Interviewer: What is the target, and where is the site?

Designer: It is a HypC/HybG/HupF family hydrogenase formation chaperone from Bacillota. The site spans strands, a helix and nearby loops, and the binder is an antibody Fv. Every structure and binding effect we discuss is predicted by computation, not measured.

Interviewer: The target sequence is: MCVAVPGKVIEVNPADNTCIVEVFGVTRRINTIMVGEVELGEYLIAHTGFAIEKLDLEEAMIRLKLWEEILSYADPGQVS

The starting binder is: VH: QVQLQESGPGLVAPSQSLSITCTVSGFSLTEYGVNWVRQPPGKGLEWLGMISQFGSAFYNSALKSRLSISKDNSKSQVFLKMNSLHTDDTARYYCARREGAAFDYWGQGTTLTVSS VL: DIVLTQSPASLSASVGETVTITCRASGNIEDALAWYQQKQGKSPQLLVYYASKLADGVPSRFSGSGSGTQYSLKINSLQPEDFGSYYCQHGLGLVSTFGGGTKLEIK

A model of the two together, with the target as the first chain:
Amino acid sequence: MCVAVPGKVIEVNPADNTCIVEVFGVTRRINTIMVGEVELGEYLIAHTGFAIEKLDLEEAMIRLKLWEEILSYADPGQVS
Amino acid sequence: QVQLQESGPGLVAPSQSLSITCTVSGFSLTEYGVNWVRQPPGKGLEWLGMISQFGSAFYNSALKSRLSISKDNSKSQVFLKMNSLHTDDTARYYCARREGAAFDYWGQGTTLTVSS
Amino acid sequence: DIVLTQSPASLSASVGETVTITCRASGNIEDALAWYQQKQGKSPQLLVYYASKLADGVPSRFSGSGSGTQYSLKINSLQPEDFGSYYCQHGLGLVSTFGGGTKLEIK
């Protein structure tokens, strides 16, 4: 099972059932209809542009740390 | 309430090493990364590197061989070390909190002069 | 490495005018762009993040726009306190670079 990258909610658009999430400096517009209302600072897992799961903070941090380590192996000159 | 404050030696001779400390308050180093940025007199801003909330450090590729960034979460301190100093390293050195892609809070900066 | 090219390098304008500063990236930075104001002798302050979002407390006369490789900061109805230097910065991934800066002089 692949570990999905959590996105942090940085903007909420409840009238459109969308939000904007951020992952490592990249932002994406996400449809929230399947998870309901979201709040700023919440972490979401998305698939094909739809939020499919809300994560609590501890779980989000574990996944983000893993992805940061993966990204650091792609450019070993970036890790100190 | 969020604050960052840099402290360093002020004056250092060429070829020696620099150590600057950023002390933070109002947030945890386990929640946010911290960047180092410098500004030579009369010139623009130069990103030096950052340490993530998870402890990984990332560097400006041109300076990477001379830089080391580390932290002590329990003391709320981030450390910048730079080896083999030149007079061109004379600058004001800032630390700044990383929020996603941007730097939302900055310290006042500390001046380093590299002179014989 | 992504290079950010700011234009103009310096600019003079009168109070009440509208000015635009541009930042061109050497590659797509996916809106991971911020703008900072630095008044003489002070630390930089965040104005705009994610290309177009205003930071808390920033007057609405400031606005950011752009996408991909082309970004702009617009200041409507310039005020005396707006003079200083302006920098763009990208934060795509876990690294960053700054633009060369724009010095804005009032008069």
């Amino acid at each position: 099972m692949c570990v999905a990258v959590p996105g942090k909610v940085i903007e909420v658009n409840p009238a459109d059932n969308t939000c904007i999430v951020e992952v490592f400096g990249v932002t994406r517009r996400i449809n929230t209809i399947m998870v309901g209302e979201v709040e700023l600072g919440e972490y979401l897992i998305a698939h094909t542009g739809f939020a499919i799961e809300k994560l609590d903070l501890e779980e989000a941090m574990i996944r983000l740390k893993l992805w940061e380590e993966i990204l650091s192996y792609a450019d070993p000159g970036q890790v100190s | 309430q969020v604050q960052l404050q840099e402290s360093g030696p002020g004056l250092v001779a060429p070829s020696q090493s620099l150590s600057i400390t950023c002390t933070v308050s109002g947030f945890s180093l386990t929640e946010y990364g911290v960047n180092w940025v410098r500004q030579p007199p009369g010139k623009g801003l130069e990103w030096l590197g950052m340490i993530s909330q998870f402890g990984s450090a990332f560097y400006n590729s041109a300076l990477k061989s001379r830089l080391s960034i580390s932290k002590d979460n329990s003391k709320s301190q981030v450390f910048l070390k730079m080896n083999s100093l030149h007079t061109d390293d004379t600058a004001r050195y800032y630390c700044a909190r990383r929020e996603g892609a941007a730097f939302d809070y900055w310290g006042q900066g500390t001046t380093l002069t590299v002179s014989s | 490495d992504i290079v950010l090219t700011q234009s103009p390098a310096s600019l003079s304008a009168s109070v009440g005018e509208t000015v635009t500063i541009t930042c061109r990236a050497s590659g797509n930075i996916e809106d991971a762009l911020a703008w900072y104001q630095q008044k003489q002798g002070k630390s930089p302050q965040l104005l705009v993040y994610y290309a177009s979002k205003l930071a808390d407390g920033v007057p609405s006369r400031f606005s950011g726009s752009g996408s991909g490789t082309q970004y702009s900061l617009k200041i409507n109805s310039l005020q005396p306190e707006d003079f200083g230097s302006y920098y763009c910065q990208h934060g795509l991934g876990l690294v960053s670079t700054f633009g060369g800066g724009t010095k804005l002089e009032i008069k």

Numbering is sequential along each chain. H: marks the heavy chain, L: marks the light chain, and target residues have no prefix.

We begin with L:Y50K, at a tyrosine that rests against I10, E22 and T27. What's it likely to do to binding?

Designer: Likely diminish it, so the starting design remains our baseline, the best so far. No reliable binding arrangement emerges. Lysine could complement E22 in charge, but probably cannot replace the ring's broad packing surface.

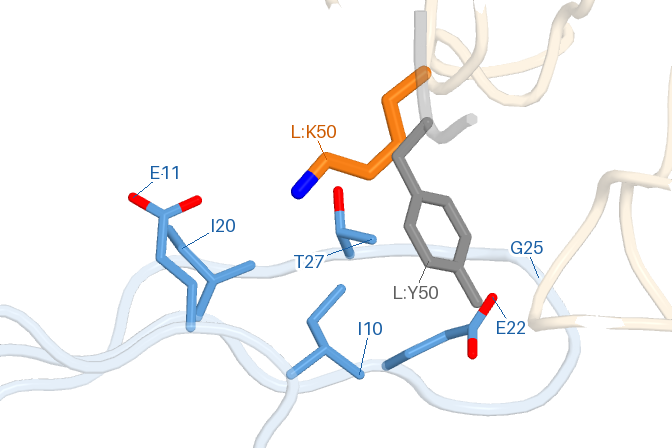
L:Y50K is shown near I10, E22 and T27, with the old side chain gray, the new one orange and target residues blue. Throughout, dashed lines are the polar contacts of just the one model drawn; a bond that most other predictions lack is treated as absent in the text.

Interviewer: Next come L:D31N and L:G91L. L:D31 has no consistent target contact, and L:G91 grazes F24 and G25. Does this variant bind less well than the baseline?

Designer: No, it is predicted to bind better, and both substitutions carry forward. Their own contacts hardly change, but L:A32 now meets G25 and L:L94 meets L71. The benefit may come from repositioning the light-chain loops, and neither substitution can be credited alone.

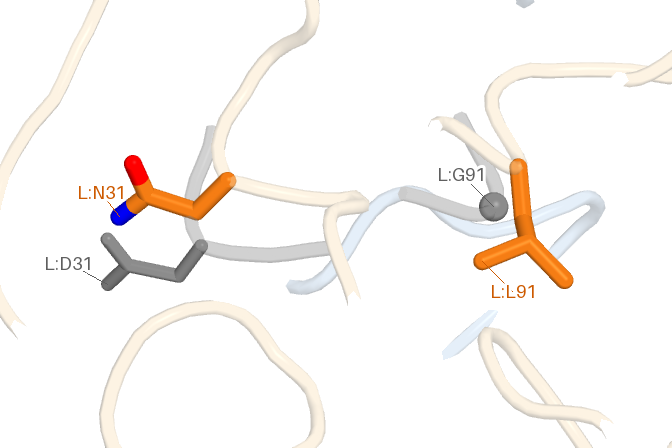
L:G91L and L:D31N are shown with no target residue close enough to draw.

Interviewer: H:F54, in CDR-H2, lies against the helix at M61, L64 and K65. Should H:F54S be considered a gain-of-binding variant?

Designer: No, a large loss is predicted, and the baseline stays. The variant cannot be placed with confidence. Serine is probably too small and polar to cover the nonpolar patch formed by methionine, leucine and the lysine's carbon chain.

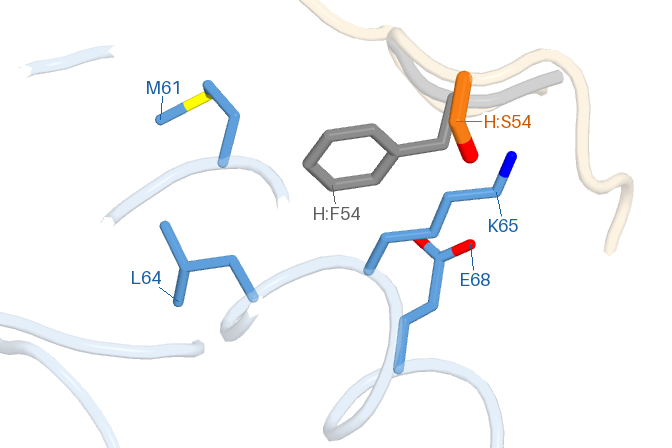
H:F54S is overlaid on the earlier pose beside M61, L64, K65 and E68.

Interviewer: This round pairs H:G100D with L:A32D. The glycine brushes E22, and the alanine sits against G25. What is the impact on binding strength?

Designer: Predicted strength falls sharply, with no dependable pose, so neither is kept. H:D100 might repel E22, while L:D32 might push a charge into a tight space. Either could be responsible.

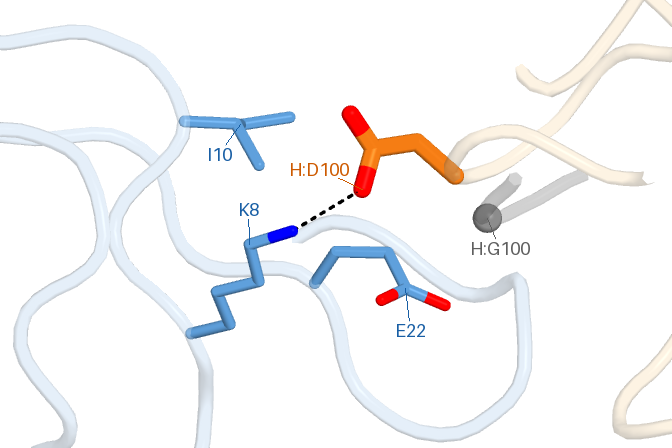
H:G100D is shown with K8, I10 and E22.

Interviewer: H:S56 hydrogen-bonds to E68. Weaker or stronger: the binder with H:S56E?

Designer: Much weaker in the prediction, so serine stays. No convincing complex emerges. The likely trouble is that a small hydrogen-bond donor gives way to a longer, negatively charged side chain facing another acid.

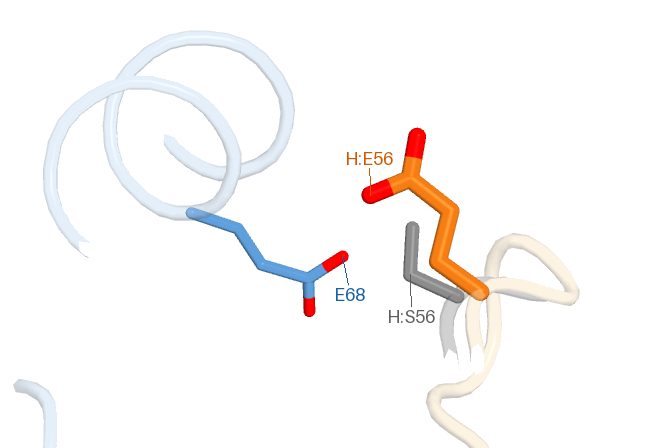
H:S56E is overlaid on the earlier pose beside E68.

Interviewer: L:L94, in CDR-L3, nestles against F24, E68 and L71. What's L:L94I likely to do to binding?

Designer: Likely diminish it, so leucine stays. The binder adopts a different pose, where isoleucine contacts E69 and I70 and its backbone hydrogen-bonds to E69. Isoleucine is similarly hydrophobic but branches closer to the backbone, which suggests that shape matters here.

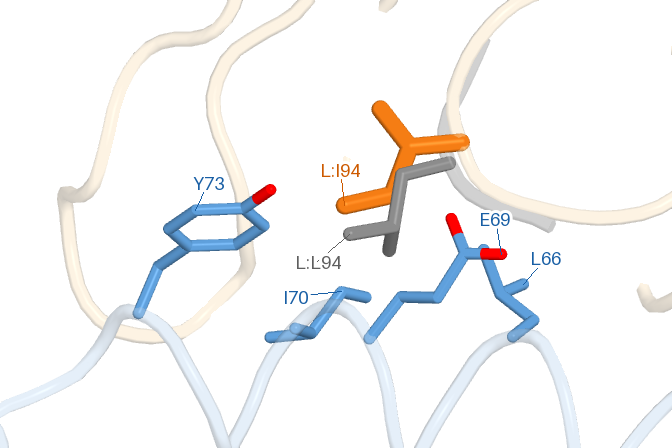
L:L94I is shown near L66, E69, I70 and Y73, with the old binder overlaid on the new pose.

Interviewer: We return to the ring covering M61, L64 and K65. Does the H:F54D variant bind less well than the baseline?

Designer: Yes, it is predicted to bind far less well, and it is dropped. Its placement is uncertain. Like serine, aspartate presumably forfeits the hydrophobic packing, and its charge may also conflict with nearby E68.

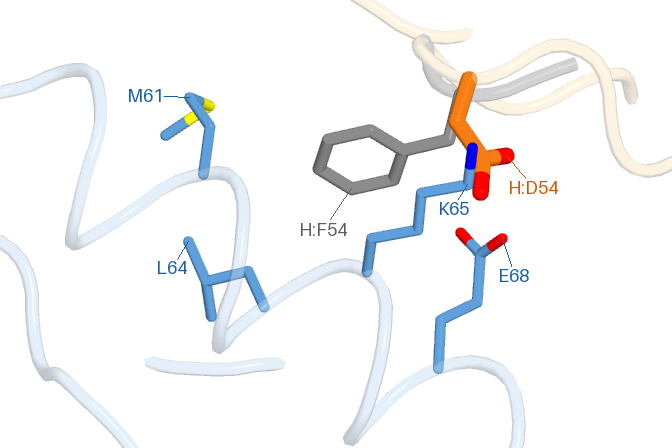
H:F54D is overlaid on the earlier pose beside M61, L64, K65 and E68.

Interviewer: H:S52Q and H:S56L replace serines that each hydrogen-bond to E68. Should the pair count as a gain of binding?

Designer: No, computed binding drops steeply, and the baseline holds. There is no trustworthy pose to inspect. Leucine cannot supply a side-chain hydrogen bond, and glutamine may place its donor poorly, but their effects cannot be separated.

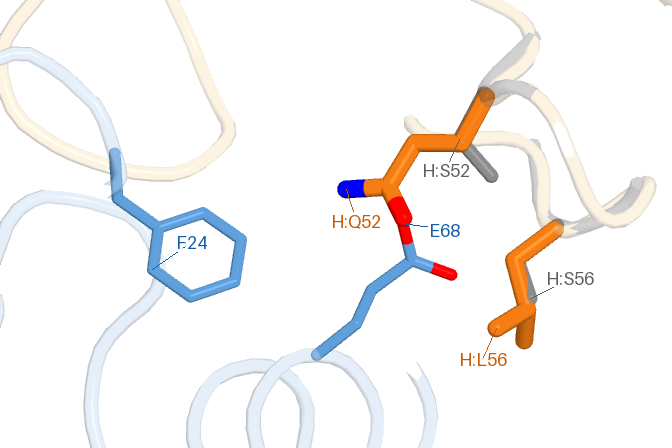
H:S56L and H:S52Q are overlaid on the earlier pose near F24 and E68.

Interviewer: H:F58 leans on E68 and S72, while H:E99, in CDR-H3, forms a salt bridge with K8. How do H:F58L and H:E99V together affect binding strength?

Designer: It decreases greatly in the prediction, so both are discarded. The binder finds no clear placement. Losing the flat aromatic surface, the charge pairing or both could account for that.

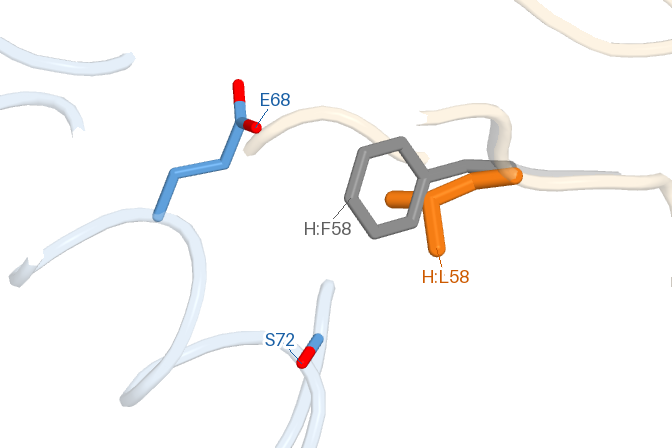
H:F58L is overlaid on the earlier pose beside E68 and S72.

Interviewer: Now take H:S52Y with L:L91T. The serine hydrogen-bonds to E68, and the leucine only skims F24 and G25. Weaker or stronger?

Designer: Neither. Predicted binding is about the same, so the baseline is unchanged. H:Y52 lies against F24 and E68, and L:T91 still skims F24 and G25. The backbones of H:F54, H:G55 and H:S56 gain hydrogen bonds to E68. Meanwhile, H:E99 loses its salt bridge with K8, L:A32 leaves G25, and L:L94 leaves E68. These gains and losses may cancel.

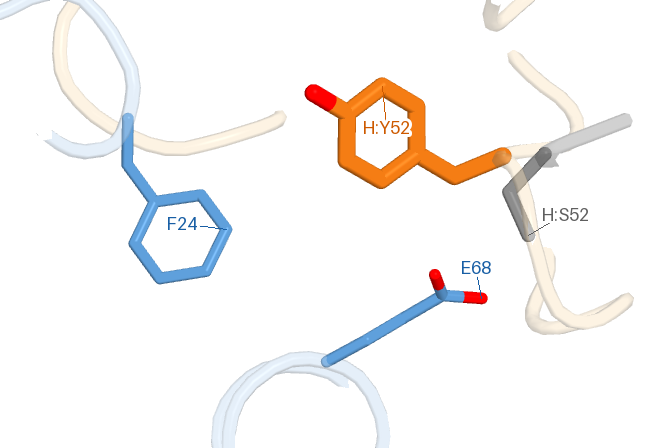
H:S52Y is shown with F24 and E68.

Interviewer: L:A32 touches G25, and L:V95 has no regular target partner. What are L:A32P and L:V95T likely to do to binding?

Designer: Likely diminish it, so neither carries forward. Proline keeps the G25 contact, and threonine also lacks a regular partner. L:N31 gains a hydrogen bond to T27, but the bond between the backbones of L:G93 and F24 disappears. That loss may outweigh the gain, though either substitution could cause it.

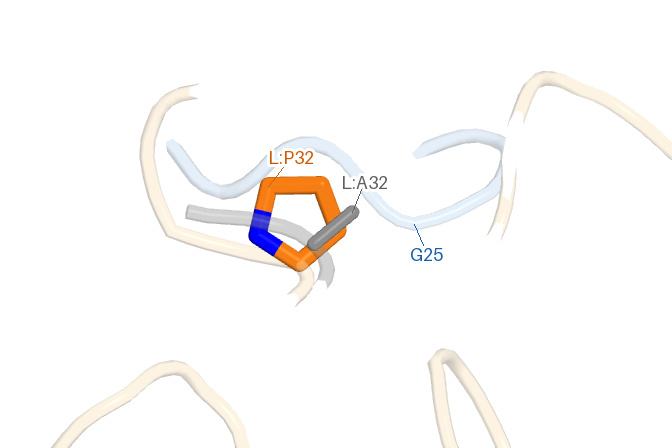
L:A32P is shown beside G25.

Interviewer: L:L94K changes the leucine that contacts F24, E68 and L71. Does this variant bind less well than the baseline?

Designer: Yes, far less well by prediction, and leucine is retained. No pose is credible, despite the possibility of pairing lysine with E68. Together with the isoleucine result, this suggests that the spot needs both nonpolar character and leucine's shape.

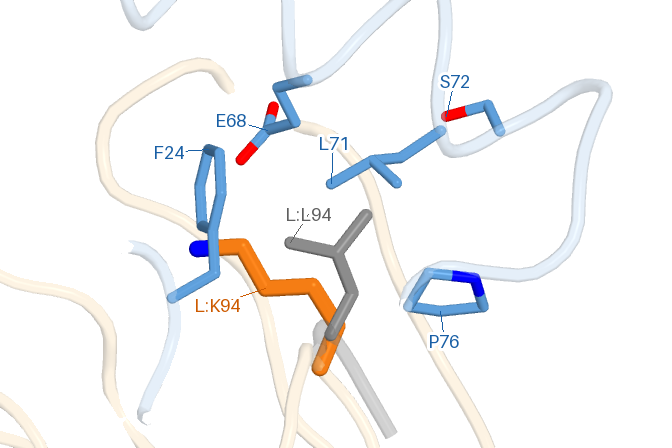
L:L94K is shown with F24, E68, L71, S72 and P76.

Interviewer: H:A101 lightly touches G25, and L:K53, in CDR-L2, forms a salt bridge with E11. Is H:A101G with L:K53R a gain-of-binding variant?

Designer: Yes, it gains predicted binding and becomes the baseline. Arginine keeps the E11 bridge, while H:G101 makes no lasting contact. Elsewhere, the H:A57 backbone gains a hydrogen bond to S80 and L:E30 settles against V26, though L:L94 loses L71. Arginine's broader charged group may suit E11, or glycine may relax CDR-H3, but this round cannot distinguish them.

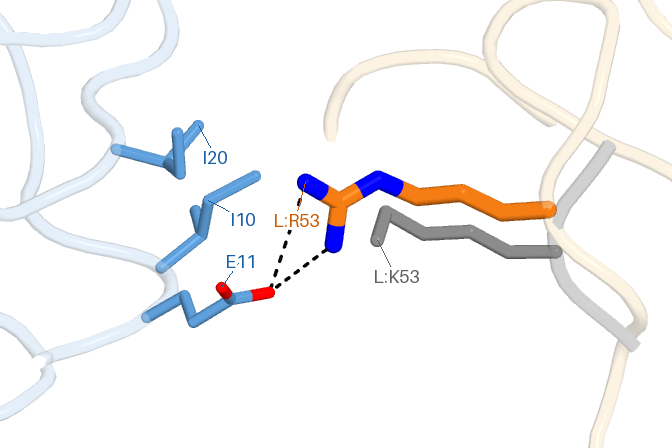
L:K53R is shown with I10, E11 and I20.

Interviewer: H:S52G removes a side chain that hydrogen-bonds to E68. Is the binder weaker or stronger?

Designer: Stronger, according to the prediction, and this is the new baseline. Glycine itself hardly meets E68, but the backbones of H:Q53, H:F54 and H:G55 now hydrogen-bond to it. H:A57 and H:Y59 lose their contacts with S80.

Removing serine may let the carboxylate settle against the loop's backbone amides. Similar bonds appear in the variant with tyrosine here, so small size alone is unlikely to explain the rearrangement.

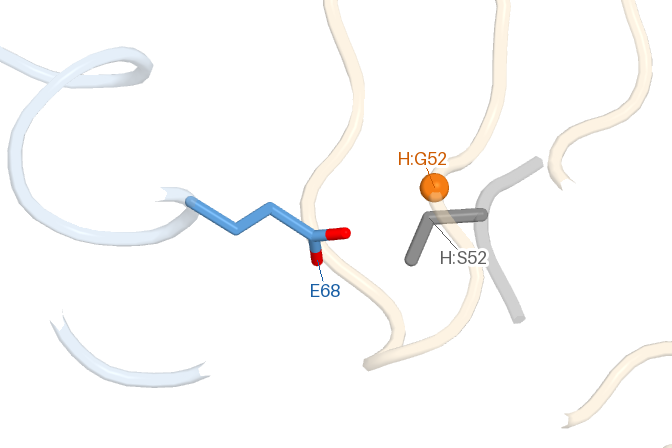
H:S52G is shown beside E68.

Interviewer: L:G93 shares a backbone hydrogen bond with F24, and L:V95 now just reaches Q78. What is the impact of L:G93A with L:V95P?

Designer: Modelled binding strength decreases sharply, so the baseline stands. The complex has no well-defined arrangement. Both substitutions restrict the backbone, and either might keep CDR-L3 from adopting the shape that meets F24.

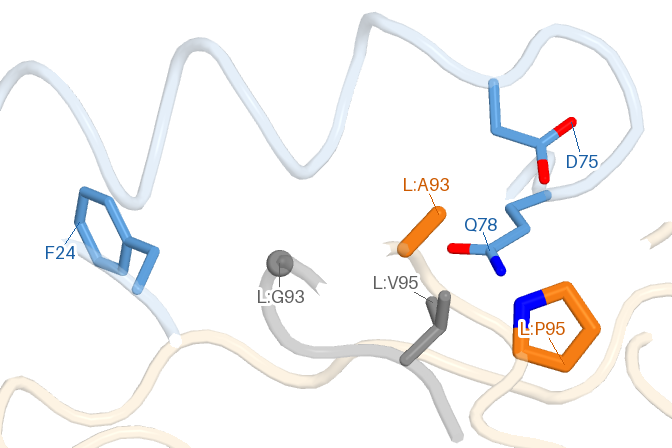
L:G93A and L:V95P are overlaid on the earlier pose near F24, D75 and Q78.

Interviewer: H:F58 now rests on E68, L71 and S72, while L:E30 touches V26 and forms a salt bridge with R28. Weaker or stronger: the binder with H:F58Y and L:E30L?

Designer: Much weaker by prediction, so neither is adopted. Tyrosine hydrogen-bonds to the backbones of E68 and L71 in place of the earlier packing. L:L30 keeps V26 but loses the R28 bridge. L:L92 gains contact with P76, and L:L94 with E68. The new contacts apparently fail to compensate for the lost ones, though the cost cannot be assigned to one substitution.

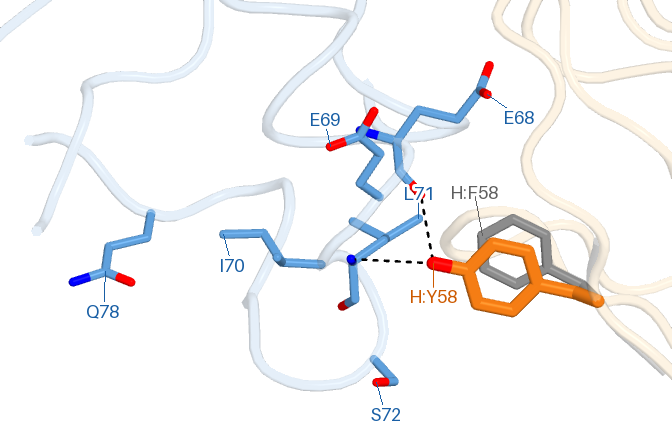
H:F58Y is shown with E68, L71, S72 and neighboring target residues.

Interviewer: Which design is best overall?

Designer: The one carrying H:S52G, H:A101G, L:D31N, L:K53R and L:G91L. It is predicted to bind far better than the start, and its interface is modelled with confidence.

Its sequence is: VH: QVQLQESGPGLVAPSQSLSITCTVSGFSLTEYGVNWVRQPPGKGLEWLGMIGQFGSAFYNSALKSRLSISKDNSKSQVFLKMNSLHTDDTARYYCARREGGAFDYWGQGTTLTVSS VL: DIVLTQSPASLSASVGETVTITCRASGNIENALAWYQQKQGKSPQLLVYYASRLADGVPSRFSGSGSGTQYSLKINSLQPEDFGSYYCQHLLGLVSTFGGGTKLEIK

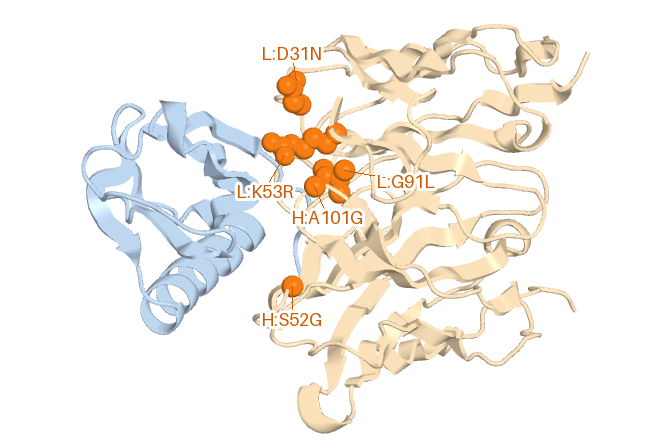
The whole final complex is shown with the target pale blue, the binder pale orange and side chains that differ from the start as orange spheres.

Interviewer: What does this target want from a binder?

Designer: At the helix, the predictions favor a CDR-H2 that cradles E68 with backbone hydrogen bonds from H:Q53 through H:S56, with glycine at H:52 and a serine hydroxyl at H:56. Hydrophobic side chains surround that polar center: H:F54 covers M61, L64 and K65, H:F58 reaches L71 and S72, and L:L94 contacts F24 and, in the final design, L71 again.

Across the strands and their loop, they favor an aromatic L:Y50 and complementary charges, with L:R53 facing E11 and L:E30 facing R28. Small L:A32 and L:G93 fit close to G25 and F24. The evidence for those charges and small residues, and for H:F58, comes from paired substitutions and is less certain. So is the case for L:N31, L:L91 and H:G101, which make little direct contact.

The predictions argue against small polar residues at H:54, an acid beside E68, lysine at L:50 or L:94, and even the conservative isoleucine at L:94. They also suggest caution with substitutions that stiffen the light-chain loops near F24 and G25.